An arginine on a beta strand, with a glutamate and a glutamine close by, marked the site in this series: a patch of strands and adjoining loops on a thioesterase domain-containing protein from Methanomicrobia. The binder was a nanobody (VHH). Every structure and binding outcome here was predicted by a computational model, not measured.

Target: MKQTSPQKGSPIRNAYPGGSRNLSQSGVKRVGYIDDIKRVGRDANPFFTMMGIVVDEFGDGQARLSMDVRPDMLNGAGWLQGGVYVALADEAIALALYTLLADNEEIATIDEHTSFIKGVNTGTVTATGRVIRKGRRVAFADGEVRSAADGTLLSRTSASFAVIAR

Starting nanobody: EVQLVESGGGLVQPGGSLRLSCAASGFYFSIYLMGWFRQAPGQEREFVAWINGLGGETYYSDSAKGRFTISRDNAKNTVYLQMNSLKPEDTGVYFCAKNFPNSRDPSEYDSWGQGTQVTVSS

Computed backbone of the complex, before any changes:
Amino acid sequence: MKQTSPQKGSPIRNAYPGGSRNLSQSGVKRVGYIDDIKRVGRDANPFFTMMGIVVDEFGDGQARLSMDVRPDMLNGAGWLQGGVYVALADEAIALALYTLLADNEEIATIDEHTSFIKGVNTGTVTATGRVIRKGRRVAFADGEVRSAADGTLLSRTSASFAVIAR
Amino acid sequence: EVQLVESGGGLVQPGGSLRLSCAASGFYFSIYLMGWFRQAPGQEREFVAWINGLGGETYYSDSAKGRFTISRDNAKNTVYLQMNSLKPEDTGVYFCAKNFPNSRDPSEYDSWGQGTQVTVSS
Repeated sequence: MKQTSPQKGSPIRNAYPGGSRNLSQSGVKRVGYIDDIKRVGRDANPFFTMMGIVVDEFGDGQARLSMDVRPDMLNGAGWLQGGVYVALADEAIALALYTLLADNEEIATIDEHTSFIKGVNTGTVTATGRVIRKGRRVAFADGEVRSAADGTLLSRTSASFAVIAR
Repeated sequence: EVQLVESGGGLVQPGGSLRLSCAASGFYFSIYLMGWFRQAPGQEREFVAWINGLGGETYYSDSAKGRFTISRDNAKNTVYLQMNSLKPEDTGVYFCAKNFPNSRDPSEYDSWGQGTQVTVSS
């Protein structure tokens, strides 16, 4: 079950690289991202497609993503790579922020800090993002990655963003 | 203002059934996880079940598995707990609660109803 029903069979937007979404080299997410997610789900974000990320729910300054843990995501000790937790939380946080952005606003990450609390090597994980405060020039948010099966906390992320008005 | 109003509690004999309802208002219901908790006198609130915003994922405490079913109707802004095969140990006040992350910890839920009493007497 998903918050948005992906529009199977819908015409694919001409988003690559001249579509309605254009991320800068600094990771700036562009206006129109929410509309793209509503129209085509994970296909709006190439990272989601590559990782097998499902967009679950988003709105009201919050977002939830889920992903199956694959063997090619594990580190040399057999546990989910720490960077994957960071990337998932970053994407959930960014989506959460986009639910509150005006049409003329974009974001760029200033910093993120992650505490890794518990490892996993299989199953499904969920990442949630929550906007703490969205100001005119700076936004603050946090995120978590949890086991989808029972909600066990796996990582916590805090983050700050520049808000760029055009 | 967020409001959660539980109903459907009552007195029932062991082995009986009850269906609890929680009417929600004041927020965008369909994106939030809803949970049920219960509290016996002198005890901490205990997790019973949660259901995610779209209703496809659920999780139950060990004591609830196989006997209770959580569900939701997003058109009616209502979450339900169907309780079957009730035991005296199920007696308590049942609370519905709102959250976004999937959590079993009552301290992580951001809004609560007033509760509805369930009494299972032999």

Numbering runs sequentially along each chain, not by an antibody scheme. The arginine, target R64, initially formed a salt bridge with binder E57 and lay against binder F100. The target had an E57 too, which accepted hydrogen bonds from CDR2. Each nanobody variant was compared with the baseline, meaning the best design up to that point.

Y32F, in CDR1, ranked lower than the starting design. The tyrosine had hydrogen-bonded to target D60 and Q62, and with phenylalanine the model could not place the nanobody reliably. The mutation kept the ring and removed only the hydroxyl, so that polar group probably mattered. Y32 stayed.

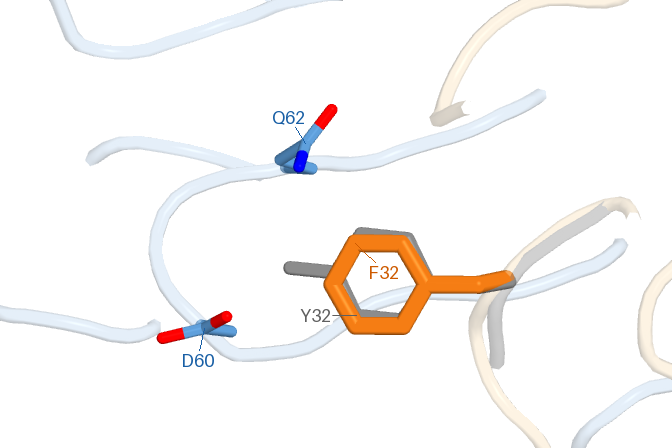
Y32F overlaid on the baseline pose beside target D60 and Q62, with the old side chain gray, the new one orange and target residues blue. In every panel, a dashed line is a polar contact in that particular model; the text counts only contacts that most of the models share.

W50V was expected to hurt and was dropped. The tryptophan had only grazed target A148, yet the valine variant had no dependable pose. So marginal a contact did not explain the loss, although the large ring may have supported the neighboring binder loops.

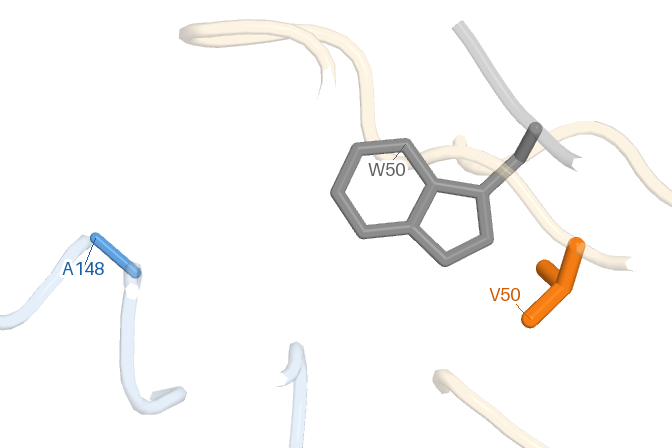
W50V near target A148.

With I31V, in CDR1, the nanobody was less likely to bind, by the model. Isoleucine had rested against target F58 and G59, whereas valine gave no trustworthy complex. Valine is also beta-branched but one carbon smaller, and perhaps fell short of that strand. The baseline was unchanged.

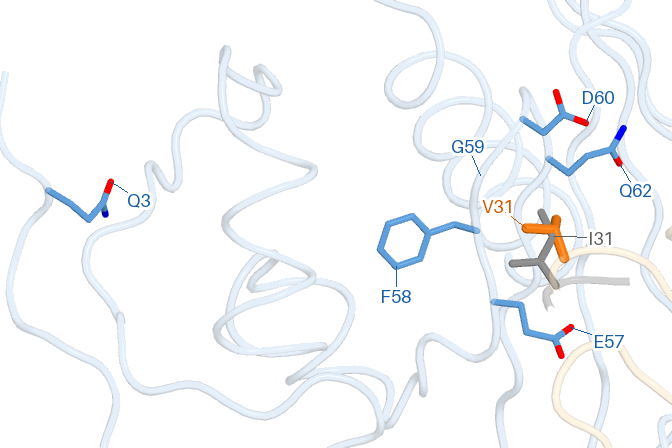
I31V with target E57, F58, G59 and D60.

S103E, in CDR3, came out as a predicted loss. Serine had made glancing contact with target R146, and the glutamate variant's placement was uncertain. Glutamate beside arginine can look attractive, but binder E108 already paired with R146, and a further negative charge may have been unwelcome. Serine was retained.

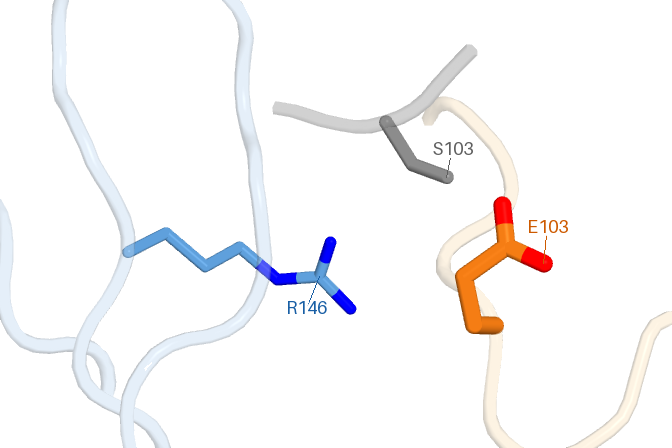
S103E superimposed on the baseline pose next to target R146.

Y59K, in CDR2, ranked lower and was set aside. The tyrosine had lain against A149 and D150 in a target loop, and no convincing pose emerged with lysine. Although lysine could in principle pair with the aspartate, a broad ring seemed to suit this loop better than a flexible, charged chain.

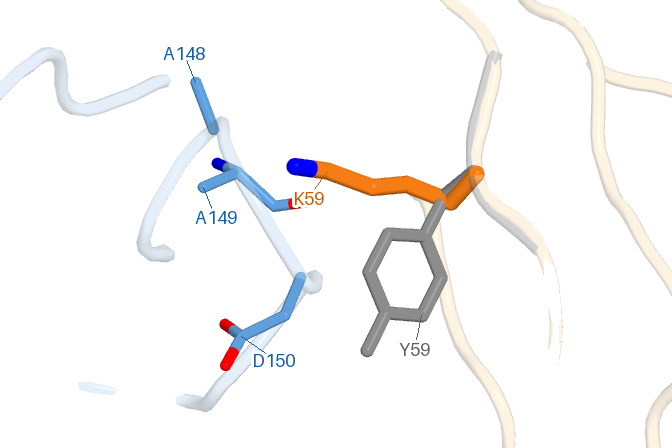
Y59K laid onto the baseline pose by target A148, A149 and D150.

For I31L, the prediction was a loss, so isoleucine remained. Its contact with target F58 and G59 gave way to an unresolved binding arrangement. Leucine has the same size and similar hydrophobicity but branches farther from the backbone, which suggested that shape mattered here.

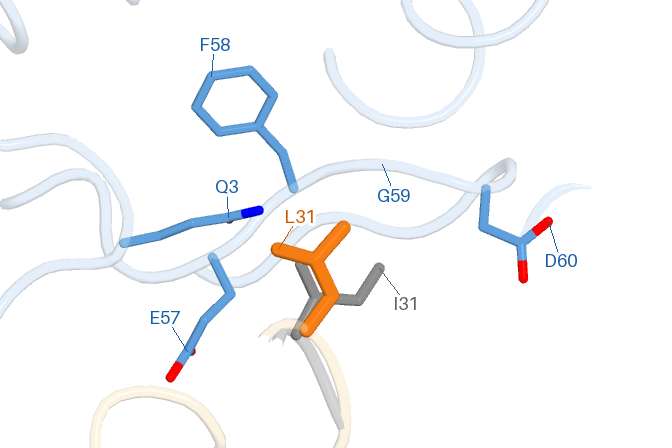
I31L on the baseline pose, with target E57, F58, G59 and D60.

L54S, in CDR2, ranked higher and became the baseline. Both leucine and serine made a backbone hydrogen bond to target E57, but the nanobody's pose shifted. A small polar side chain plausibly sat more comfortably near that carboxylate than a greasy one, though the unchanged bond could not itself account for the gain.

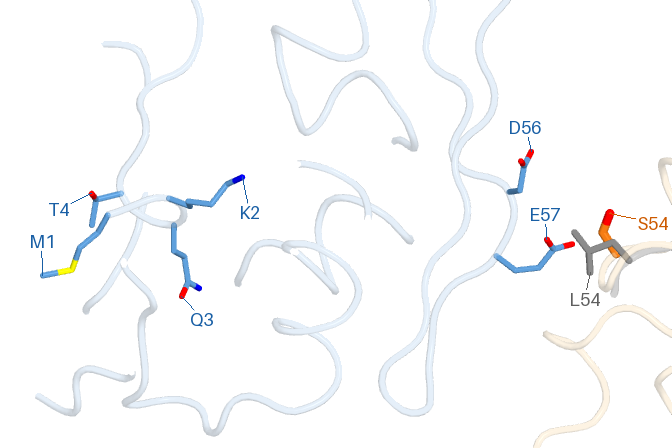
L54S near target D56, E57 and the target's N-terminal residues.

F100Y, in CDR3, ranked far below the new baseline. Phenylalanine had nestled against target Q62, A63, R64 and T128, while the tyrosine variant could not be positioned with confidence. The added hydroxyl may have lacked room, or been buried without a hydrogen-bond partner. F100 was kept.

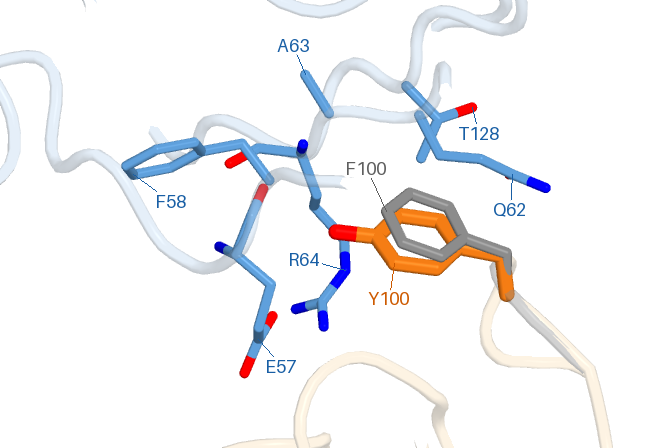
F100Y overlaid on the baseline pose among target Q62, A63, R64 and T128.

N52L, in CDR2, brought a large predicted gain and was carried forward with L54S. Asparagine had hydrogen-bonded to target E57 in the starting design, but by now it only brushed target E57 and R64. Leucine itself touched R64 just lightly, and the new contacts appeared elsewhere: binder Y32 settled against target Q62, binder S54 gained a hydrogen bond to target E57, and binder F100 gained a backbone hydrogen bond to R64. Replacing an underused amide, which is costly to strip of water, may have let the surrounding loops seat better.

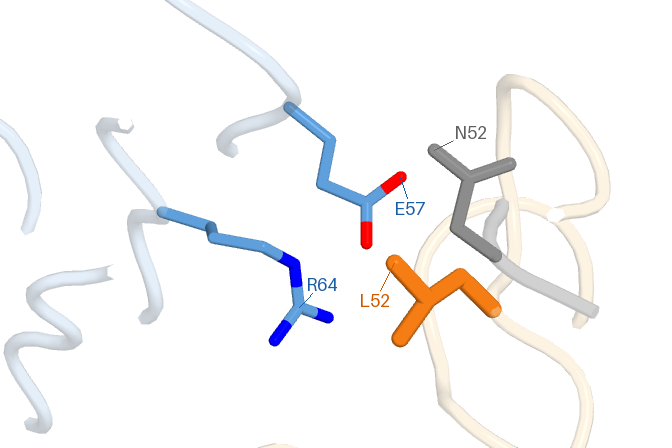
N52L beside target E57 and R64.

S103E, repeated on this baseline, was expected to hurt badly. Serine again had only skimmed target R146, and glutamate again left the complex poorly defined. A loss on both backgrounds suggested that the position itself disfavored the extra charge or length, and the mutation was discarded.

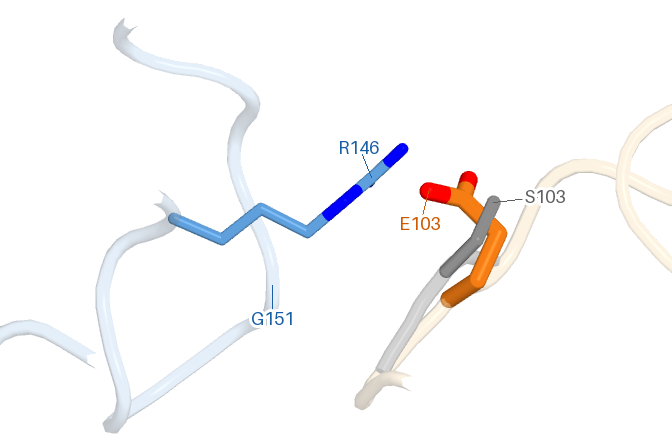
S103E superimposed on the baseline pose near target R146 and G151.

P101G, in CDR3, made binding much less likely, by the model. Proline had pressed against target R146, and the glycine variant found no reliable fit. Glycine removes that contact surface and frees a backbone that proline restrains, so it may also have loosened the loop carrying binder F100. Proline stayed.

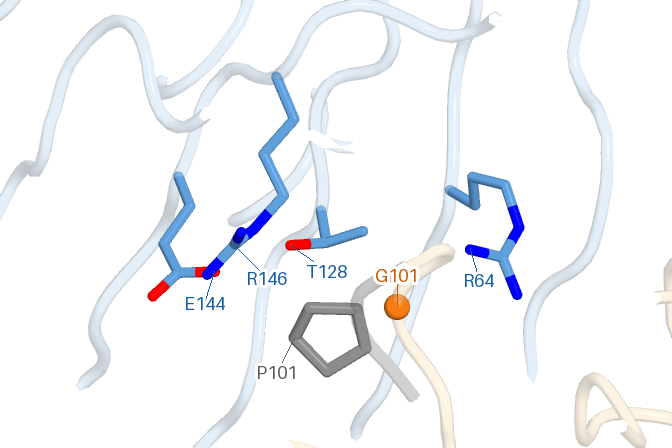
P101G with target R64, T128, E144 and R146.

E57S, in the binder's CDR2, was expected to help, and it joined L54S and N52L in the baseline. The glutamate's original salt bridge to target R64 had already gone, and neither it nor serine held a lasting contact with the target. The contacts therefore offered no explanation. One possibility was that shedding an unpaired negative charge helped near a site rich in acidic residues.

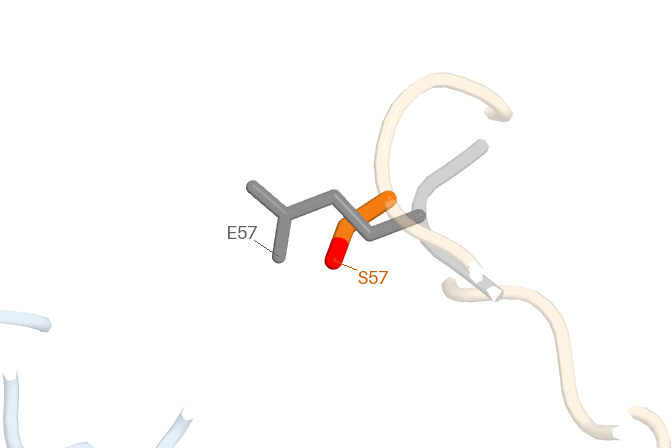
Binder E57S, with no target residue close enough to draw.

F100M ranked lower and was not adopted. Methionine preserved the contacts with target Q62, A63, R64 and T128, including the backbone hydrogen bond to R64, and binder Y28 even came to rest on target D60. Touching the same residues does not guarantee an equal fit: a flat, rigid ring probably covered this surface better than a flexible chain.

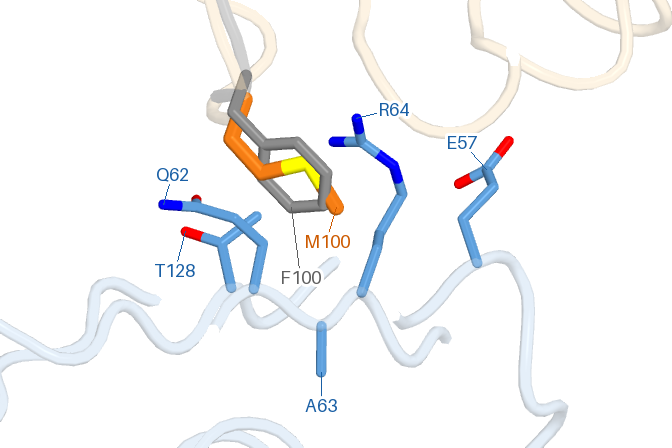
F100M among target E57, Q62, A63, R64 and T128.

F100S produced a large predicted loss, leaving the baseline as it was. Where phenylalanine had covered target Q62, A63, R64 and T128, serine yielded no credible pose. It could in principle have made the same backbone hydrogen bond, so the missing nonpolar bulk was the likelier cause.

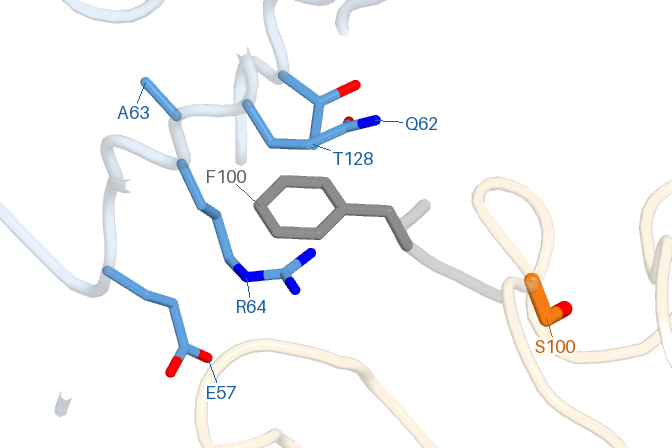
F100S laid onto the baseline pose by target Q62, A63, R64 and T128.

I31M was less likely to bind than the baseline, by the model, and was left out. Isoleucine by then lay against target E57 and G59, whereas methionine contacted F58 and G59. Binder Y32 traded its packing on target Q62 for a hydrogen bond, while binder L52 lost its packing against target R64, as did binder Y59 against target A149. The longer side chain may have nudged the whole interface, consistent with a need for isoleucine's particular shape.

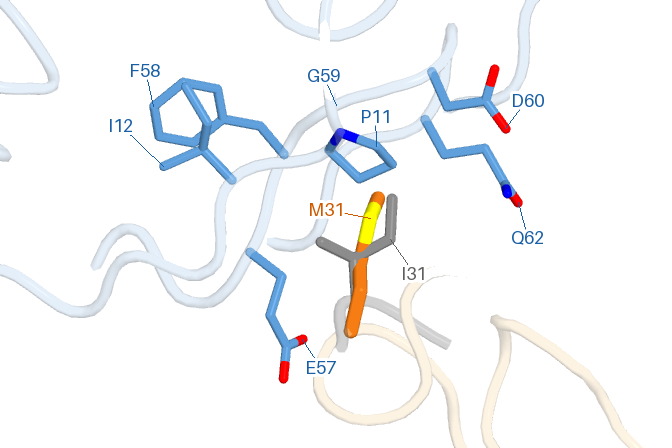
I31M near target E57, F58, G59, D60 and Q62.

The best design overall carried N52L, L54S and E57S. It ranked far higher than the start, although its predicted interface was only moderately confident.

Final nanobody: EVQLVESGGGLVQPGGSLRLSCAASGFYFSIYLMGWFRQAPGQEREFVAWILGSGGSTYYSDSAKGRFTISRDNAKNTVYLQMNSLKPEDTGVYFCAKNFPNSRDPSEYDSWGQGTQVTVSS

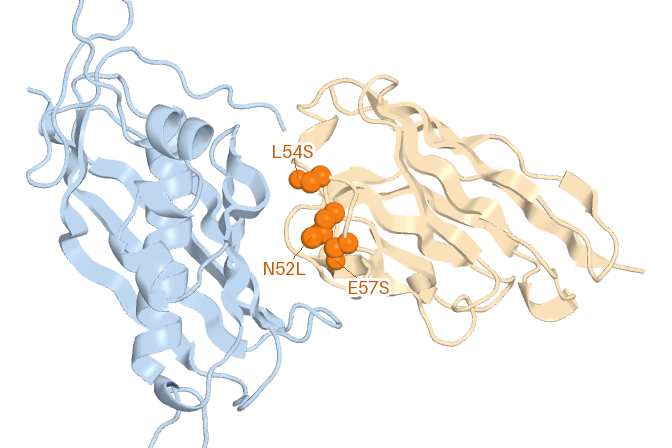
The whole final complex, with the target pale blue, the binder pale orange and side chains that differ from the start shown as orange spheres.

For this target, the predictions favored an interface built around binder F100, with a plain aromatic ring over target Q62, A63, R64 and T128. In CDR1 they preferred isoleucine at 31, against the strand around target G59, and a hydroxyl-bearing ring at 32 for target D60 and Q62. They also favored a rigid proline at binder 101 against target R146 and a tyrosine at binder 59 over target A149 and D150. Binder N102 hydrogen-bonded to target T126 and the S147 backbone, binder R104 to the backbone of target D150, and binder E108 formed a salt bridge with target R146, though these binder positions were never varied.

In CDR2, the model preferred a hydrophobic leucine at 52 beside target R64 and small, neutral serines at 54 and 57, with the backbone hydrogen bonds from binder 53 and 54 to target E57 intact. The binder changes it disfavored were resizing or rebranching I31, removing the Y32 hydroxyl, shrinking W50 to valine, and putting lysine at 59 or methionine at 100. The largest predicted penalties went to tyrosine or serine at 100, glycine at 101 and glutamate at 103.